The target was a Clp R domain-containing protein from Actinomycetes.

Target sequence: MFERFTDPARRAVVVAQEEARGRHADRIGPEHLLLGILRCPGTPGEELLRAAGVGAAEVDHDLARARPDDADALATLGIDLDEVRRAAEESFGPGALDRTGGRRGRWFTGHVPFDRLTKKALELALREAIRLGDRHIGTEHLLLGLLHPGHAASRVLQGRGVTLQGTRRTVAERPGRRAG

Starting binder sequence: DDEFSKKEKEILAELVSEQAKRIKKKPLSPAEYITVLIILYLAKQNNVDAPLKPFSEEEKKEVKKGLKEWFGD

Here is the predicted structure of the unmutated complex.
């Protein structure tokens, strides 16, 4: 019987939305979910990444190199995303661009929806938890879901030595996880 | 083979039932509500039969709006 997402896993999903909004993304991508895990220190998924030398700065660096065309396209249009965000936050406080968006009607609350790849990662996270016989969905399972190939975040992780099979093994062998 | 097995669908149906019980016990935080929506999305996506059946009509209306907002095209 699955109980639910753990509190850290819920927080990682919320932080992923905040990352996507702060970067002006139209949808929550796997890179945002990965950053969400990294901003939950002391959780199993974050500890696995930290043990492999993977932090938010490393992920940001690698993602920028993997997706140079997005930054270049915006620069070509004369848009500096960091400057726009900084100026809005200096003038109106953090999240100001979100408050000025279309906030009429309760159906349009300013939430950023999940993209297709993140939806798949969430599905795979559940399947990894079932495979392990776990009764919860934690940050370790979100990480396992993200390690399946098909997107830039999985390539960043693999490039830093974090593999699906290795992480499966490490999660299965964590002390205390199987005491239940 | 990327389809949920019969066993996996049964586990997902149990998860859905548990979420319906938790909604009825106390108000959910926004983070808790998002994870309820994730479970319901996965149940719908993986052909769990009648996944909203355990929810009241008012709860169904609310979760359908959330599913469209967070997972809609």
């Amino acid at each position: 019987m699955f109980e639910r997402f753990t509190d850290p896993a819920r927080r990682a999903v919320v932080v992923a939305q905040e990352e996507a909004r702060g970067r002006h993304a139209d949808r929550i991508g796997p890179e945002h979910l990965l950053l969400g895990i990294l901003r939950c220190p002391g959780t199993p998924g974050e500890e696995l990444l930290r043990a492999a030398g993977v932090g938010a700065a490393e992920v940001d660096h690698d993602l920028a190199r993997a997706r140079p065309d997005d930054a270049d396209a915006l620069a070509t249009l004369g848009i500096d995303l960091d400057e726009v965000r900084r100026a809005a936050e200096e003038s109106f406080g953090p999240g100001a661009l979100d408050r000025t968006g279309g906030r009429r009607g309760r159906w349009f609350t300013g939430h950023v929806p999940f993209d297709r790849l993140t939806k798949k990662a969430l599905e795979l996270a559940l399947r990894e938890a079932i495979r392990l016989g776990d009764r919860h969905i934690g940050t370790e399972h979100l990480l396992l879901g993200l390690l399946h190939p098909g997107h830039a975040a999985s390539r960043v992780l693999q490039g830093r030595g974090v593999t699906l099979q290795g992480t499966r093994r490490t999660v299965a062998e964590r002390p205390g996880r199987r005491a239940g | 083979d990327d389809e949920f097995s019969k066993k996996e669908k049964e586990i997902l149906a149990e998860l859905v039932s548990e979420q319906a019980k938790r909604i009825k016990k106390k108000p959910l935080s926004p983070a808790e509500y998002i994870t309820v929506l994730i479970i319901l999305y996965l149940a719908k996506q993986n052909n769990v039969d009648a996944p909203l059946k355990p929810f009241s009509e008012e709860e169904k209306k609310e979760v359908k709006k959330g599913l469209k907002e967070w997972f809609g095209d």

All structures and outcomes described here were computed, and no affinity was measured.

Round 1 tested L12S in the binder's first helix, where the leucine rested against target L126. The variant was predicted to be a far worse binder than the starting design, which remained the current lead. No reliable pose emerged. The small, polar serine probably removed hydrophobic packing that supported the helix or its contact with the target.

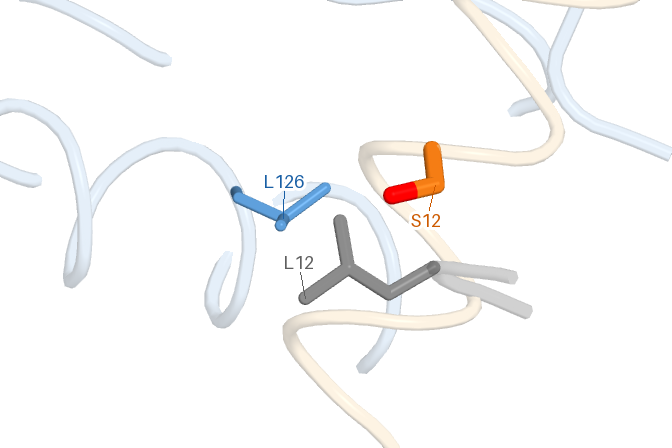
L12S near target L126, with the variant overlaid on the earlier pose, the old side chain in gray, the new one in orange and target residues in blue. The close-ups each come from a single predicted structure, whose polar contacts are dashed; the text counts only contacts that most of the models share.

Round 2 made F4W in the N-terminal loop, where the phenylalanine lay against target E123, L126 and R127. With this edit, engagement with the target was expected to strengthen, and the variant became the current lead. The tryptophan kept all three contacts and added a hydrogen bond to E123, while binder L15 replaced L12 against target L126. The indole likely suited this site because it offered both a broad packing surface and an NH donor.

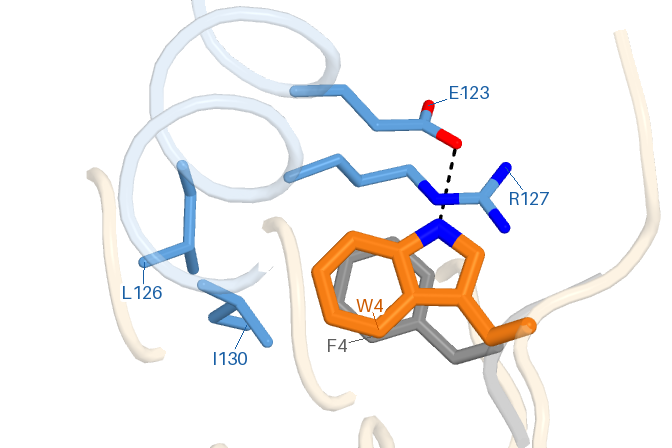
F4W with target E123, L126, R127 and I130.

Round 3 introduced I11L in the first helix, at a residue touching target I130. Compared with the current lead, the variant showed a predicted loss of affinity and was set aside. The leucine still reached I130, and binder E8 and D73 even gained salt bridges, so the contacts did not explain the loss.

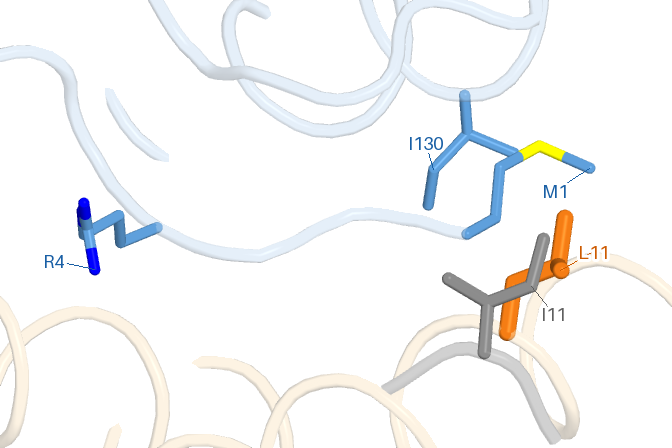
I11L with target M1, R4 and I130.

Round 4 tested D1Y at the N-terminus, where the aspartate formed a salt bridge with target K120. The edit appeared to have little effect on predicted binding and was not retained. The tyrosine lay instead against target L124, R127 and H148, and this new packing may have roughly offset the lost charge pair.

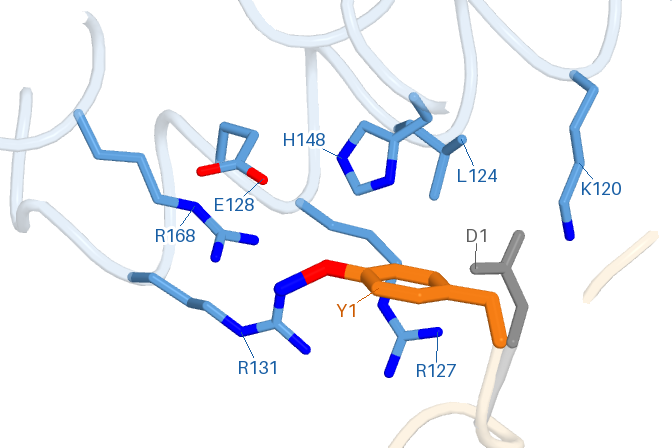
D1Y with target K120, L124, R127, H148 and their neighbors.

Round 5 combined K25V + E32R + L42H. K25, in the first helix, had no stable target contact; in the second helix, E32 touched target R10, and L42 lay against target E123 and L126. The computed outlook for binding was strongly negative, and the current lead stood. The variant could not be placed reliably on the target. A positive charge near R10 and a polar ring beside L126 were both plausible causes, but this round could not separate the three edits.

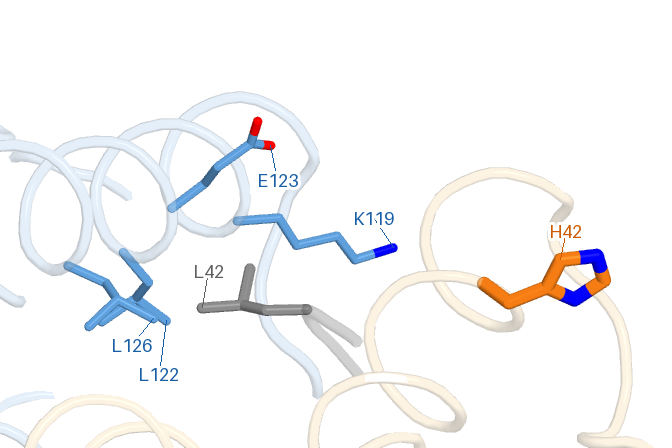
L42H, overlaid on the earlier pose, with target K119, L122, E123 and L126.

Round 6 made E8R in the first helix, where the glutamate formed a salt bridge with target R127 and touched I130. Predicted binding fell sharply, and the edit was discarded. The arginine still touched both residues but now set its positive charge beside that of R127. Binder D2 lost its backbone hydrogen bond to R127, and W4 lost its hold on target E123, suggesting that repulsion had unsettled the adjoining loop.

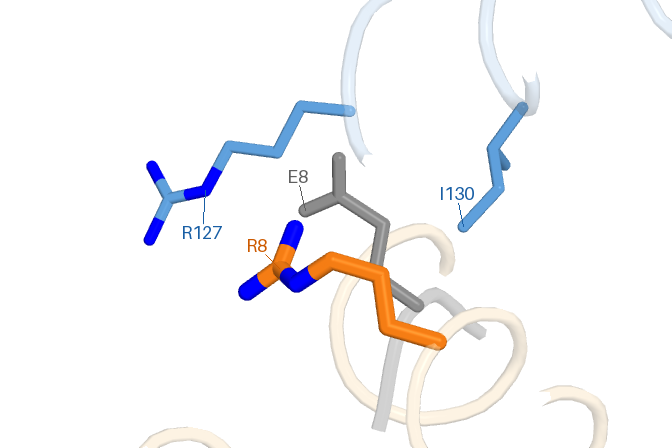
E8R with target R127 and I130.

Round 7 introduced W70S in the third helix. The tryptophan touched target Q17, I28, H111 and F114, and its backbone was hydrogen-bonded to that of F114. The variant was predicted to bind about as well as the current lead, which was kept. The serine preserved the backbone bond and added a hydrogen bond to H111. Either these polar contacts made up for the missing ring, or the ring had contributed less than its size suggested.

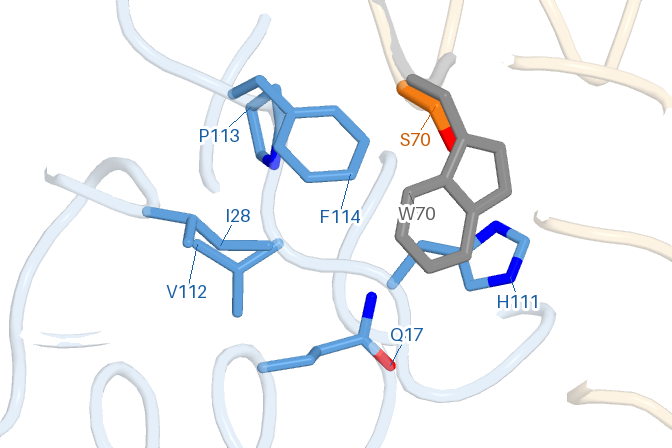
W70S with target Q17, I28, H111 and F114.

Round 8 applied E8H + L15K + E18R along the first helix. E8 paired with target R127 and touched I130, L15 contacted target L126, and E18 contacted target F2. With these edits, engagement was expected to be severely impaired, and none was carried forward. The prediction yielded no dependable pose. Losing the acidic partner of R127 and putting a lysine against a hydrophobic surface could each have contributed, although no edit was isolated.

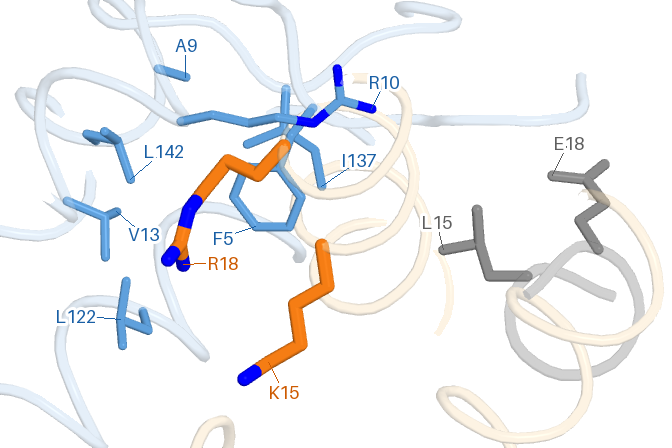
L15K + E18R, overlaid on the earlier pose, with target residues including F5, R10, L122 and I137.

Round 9 tested L42I in the second helix, where the leucine sat against target E123 and L126. Relative to the current lead, the variant showed a predicted gain in affinity and replaced it. The isoleucine kept both contacts, while binder N46 gained a hydrogen bond to E123 and W4 reached target I130. Branching closer to the backbone may have improved the fit without sacrificing the hydrophobic character that histidine lacked.

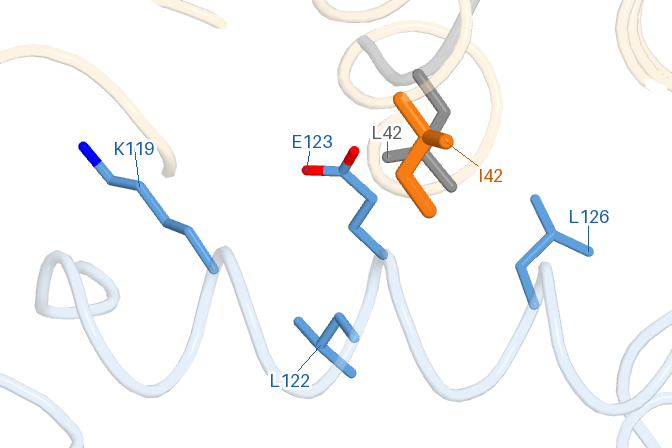
L42I with target K119, L122, E123 and L126.

Round 10 made Y33L at a second-helix position with no persistent target contact. The edit appeared to leave predicted binding essentially unchanged and was not adopted. The leucine made no lasting contact either, consistent with a position outside the interface in this pose.

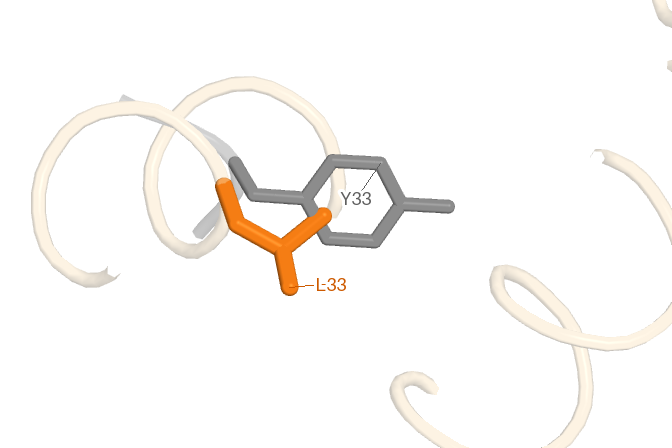
Y33L, with no target residue close enough to be drawn.

Round 11 combined K26G + P30Y + G66N, located respectively in the loop after the first helix, at the start of the second and in the third. None of the original residues contacted the target consistently. The computed outlook was positive, and all three edits entered the current lead.

The pose shifted. Y30 settled against target V14, W107 and H111, forming a hydrogen bond with H111, and N66 reached target F108, while G26 made no stable contact. Binder E32 gained a salt bridge to target R10 and Y33 met F108, although W70 lost its packing against target Q17 and F114. Wider coverage of the target's aromatic patch was a likely reason for the gain, but no single edit could be credited.

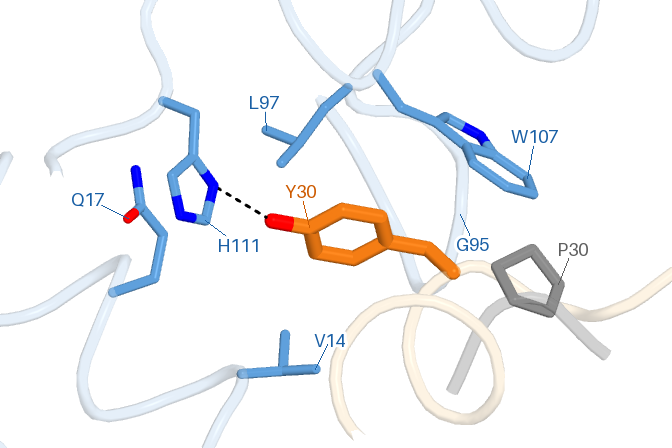
P30Y with target V14, Q17, W107 and H111.

Round 12 tested E32R alone, replacing the second-helix glutamate that touched target R10 and formed a salt bridge with it. Predicted binding decreased greatly, and the glutamate was kept. The arginine found no stable partner, the pose moved, and binder Y30 lost target V14 and W107. Reversing the charge probably removed an anchor at R10, which would also fit the result of round 5.

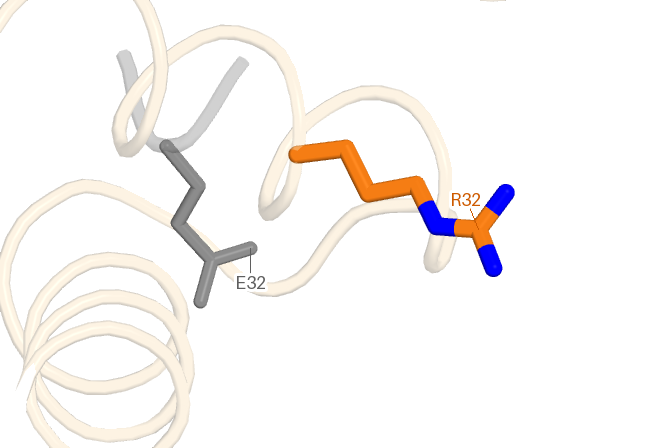
E32R, with the old binder overlaid on the new pose and no target residue close enough to be drawn.

Round 13 introduced L12A + E18R + I38L. In the first helix, L12 only grazed target L126 and I130, as E18 did target M1; in the second, I38 lay against target F5, V13 and L122. The variant was predicted to be a much weaker binder than the current lead and was dropped.

A12 had no stable contact, R18 bonded to target E3 and the backbone of F2, and L38 kept the isoleucine's partners while adding target F114. However, the pose shifted and binder W4 lost target E123 and I130. The cause could not be assigned, though shrinking L12 had also accompanied a large predicted loss in round 1.

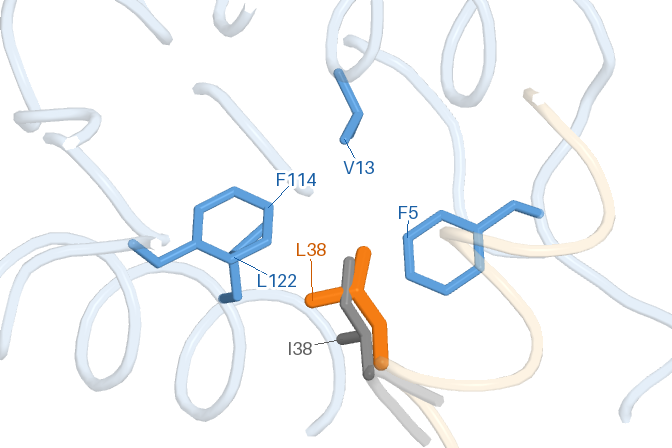
I38L with target F5, V13, F114 and L122.

Round 14 made A31V near the start of the second helix, where the alanine touched target R10. With valine there, engagement was expected to weaken, so the current lead was retained. The valine contacted R10 and additionally target V14, but binder E32 lost its salt bridge to R10, and W4 its hydrogen bond to target E123. The extra bulk may have crowded R10 away from its acidic partner.

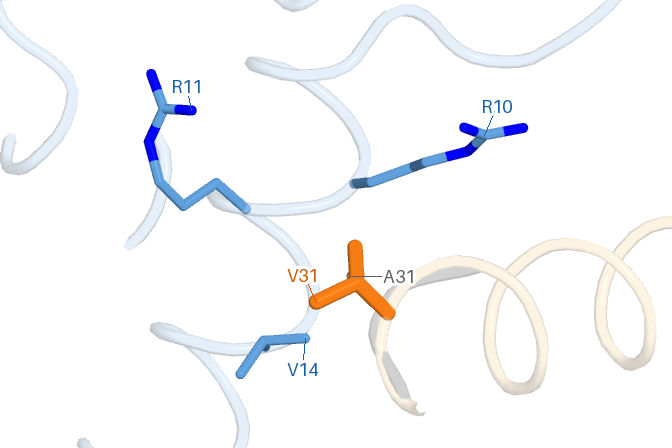
A31V with target R10, R11 and V14.

Round 15 combined S29W + N66F + D73Q. S29, in the loop before the second helix, brushed target W107, and N66, in the third helix, touched target F108. The C-terminal D73 made a backbone hydrogen bond to target R27 and a salt bridge to K119. Compared with the current lead, the variant showed a large predicted loss of affinity and was rejected.

F66 still touched F108, but neither W29 nor Q73 held a stable contact. The pose shifted, and binder Y30 lost its hydrogen bond to target H111. The missing terminal charge or the added bulk could have been responsible, but the edits were not tested separately.

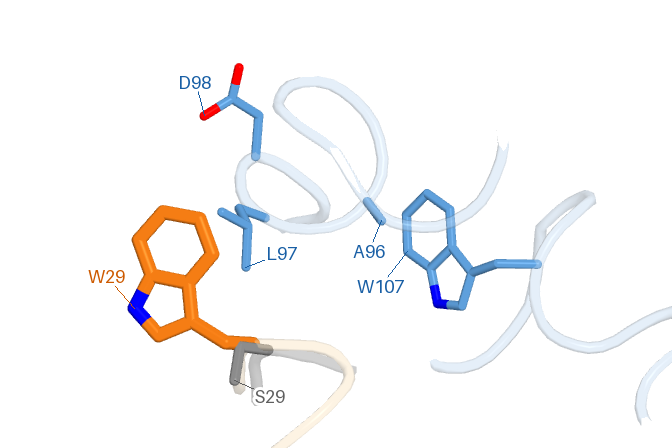
S29W with target A96, L97, D98 and W107.

Round 16 tested E3P in the N-terminal loop, where the glutamate made a backbone hydrogen bond to target R127. The edit appeared to make no real difference to predicted binding and was not kept. Proline preserved the bond, presumably because it relied on the backbone carbonyl rather than the side chain.

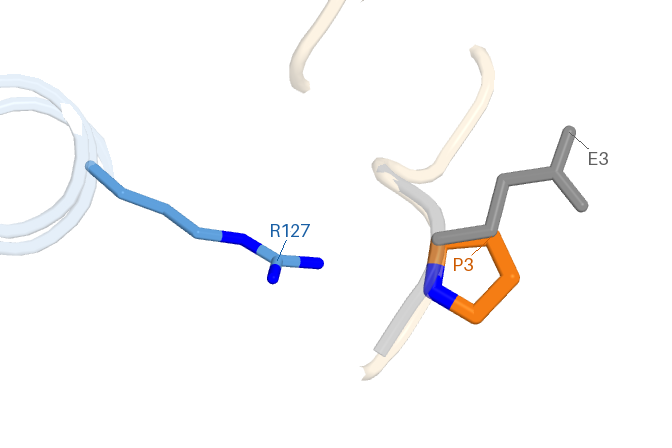
E3P with target R127.

The best design overall came from round 11 and carried F4W + K26G + P30Y + L42I + G66N. It was predicted to bind far better than the starting design, with a confidently modelled interface.

Final binder sequence: DDEWSKKEKEILAELVSEQAKRIKKGPLSYAEYITVLIILYIAKQNNVDAPLKPFSEEEKKEVKKNLKEWFGD

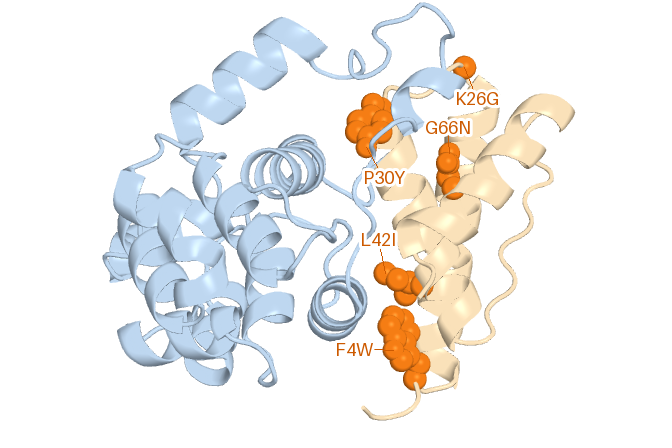
The whole final complex, with the target in pale blue, the binder in pale orange and the side chains that differ from the start as orange spheres.

Taken together, the predictions favored hydrophobic packing flanked by acidic residues that met the target's arginines. Around target E123, L126, R127 and I130, they preferred tryptophan at binder position 4 and isoleucine over leucine at 11 and 42. Leucine was best kept at 12 despite its slight final contact. Binder L15 covered target L126 and I137, while I34, T35, I38 and I39 together covered target F5, V13, F114 and L122, though none of these was tested alone.

Glutamate was favored at binder position 8, facing target R127 and R131, and at 32, facing target R10, with a small alanine beside it at 31. Binder Y30 and N66, introduced together with G26, extended the interface over target W107, F108 and H111, and F71 and D73 held the C-terminus against target K119. Positions 1, 3, 33 and 70 each tolerated the one substitution tried, although 33 and 70 were tested before the pose changed in round 11. The predictions argued most clearly against arginine at binder positions 8 or 32, a small polar residue at 12 and added bulk at 31.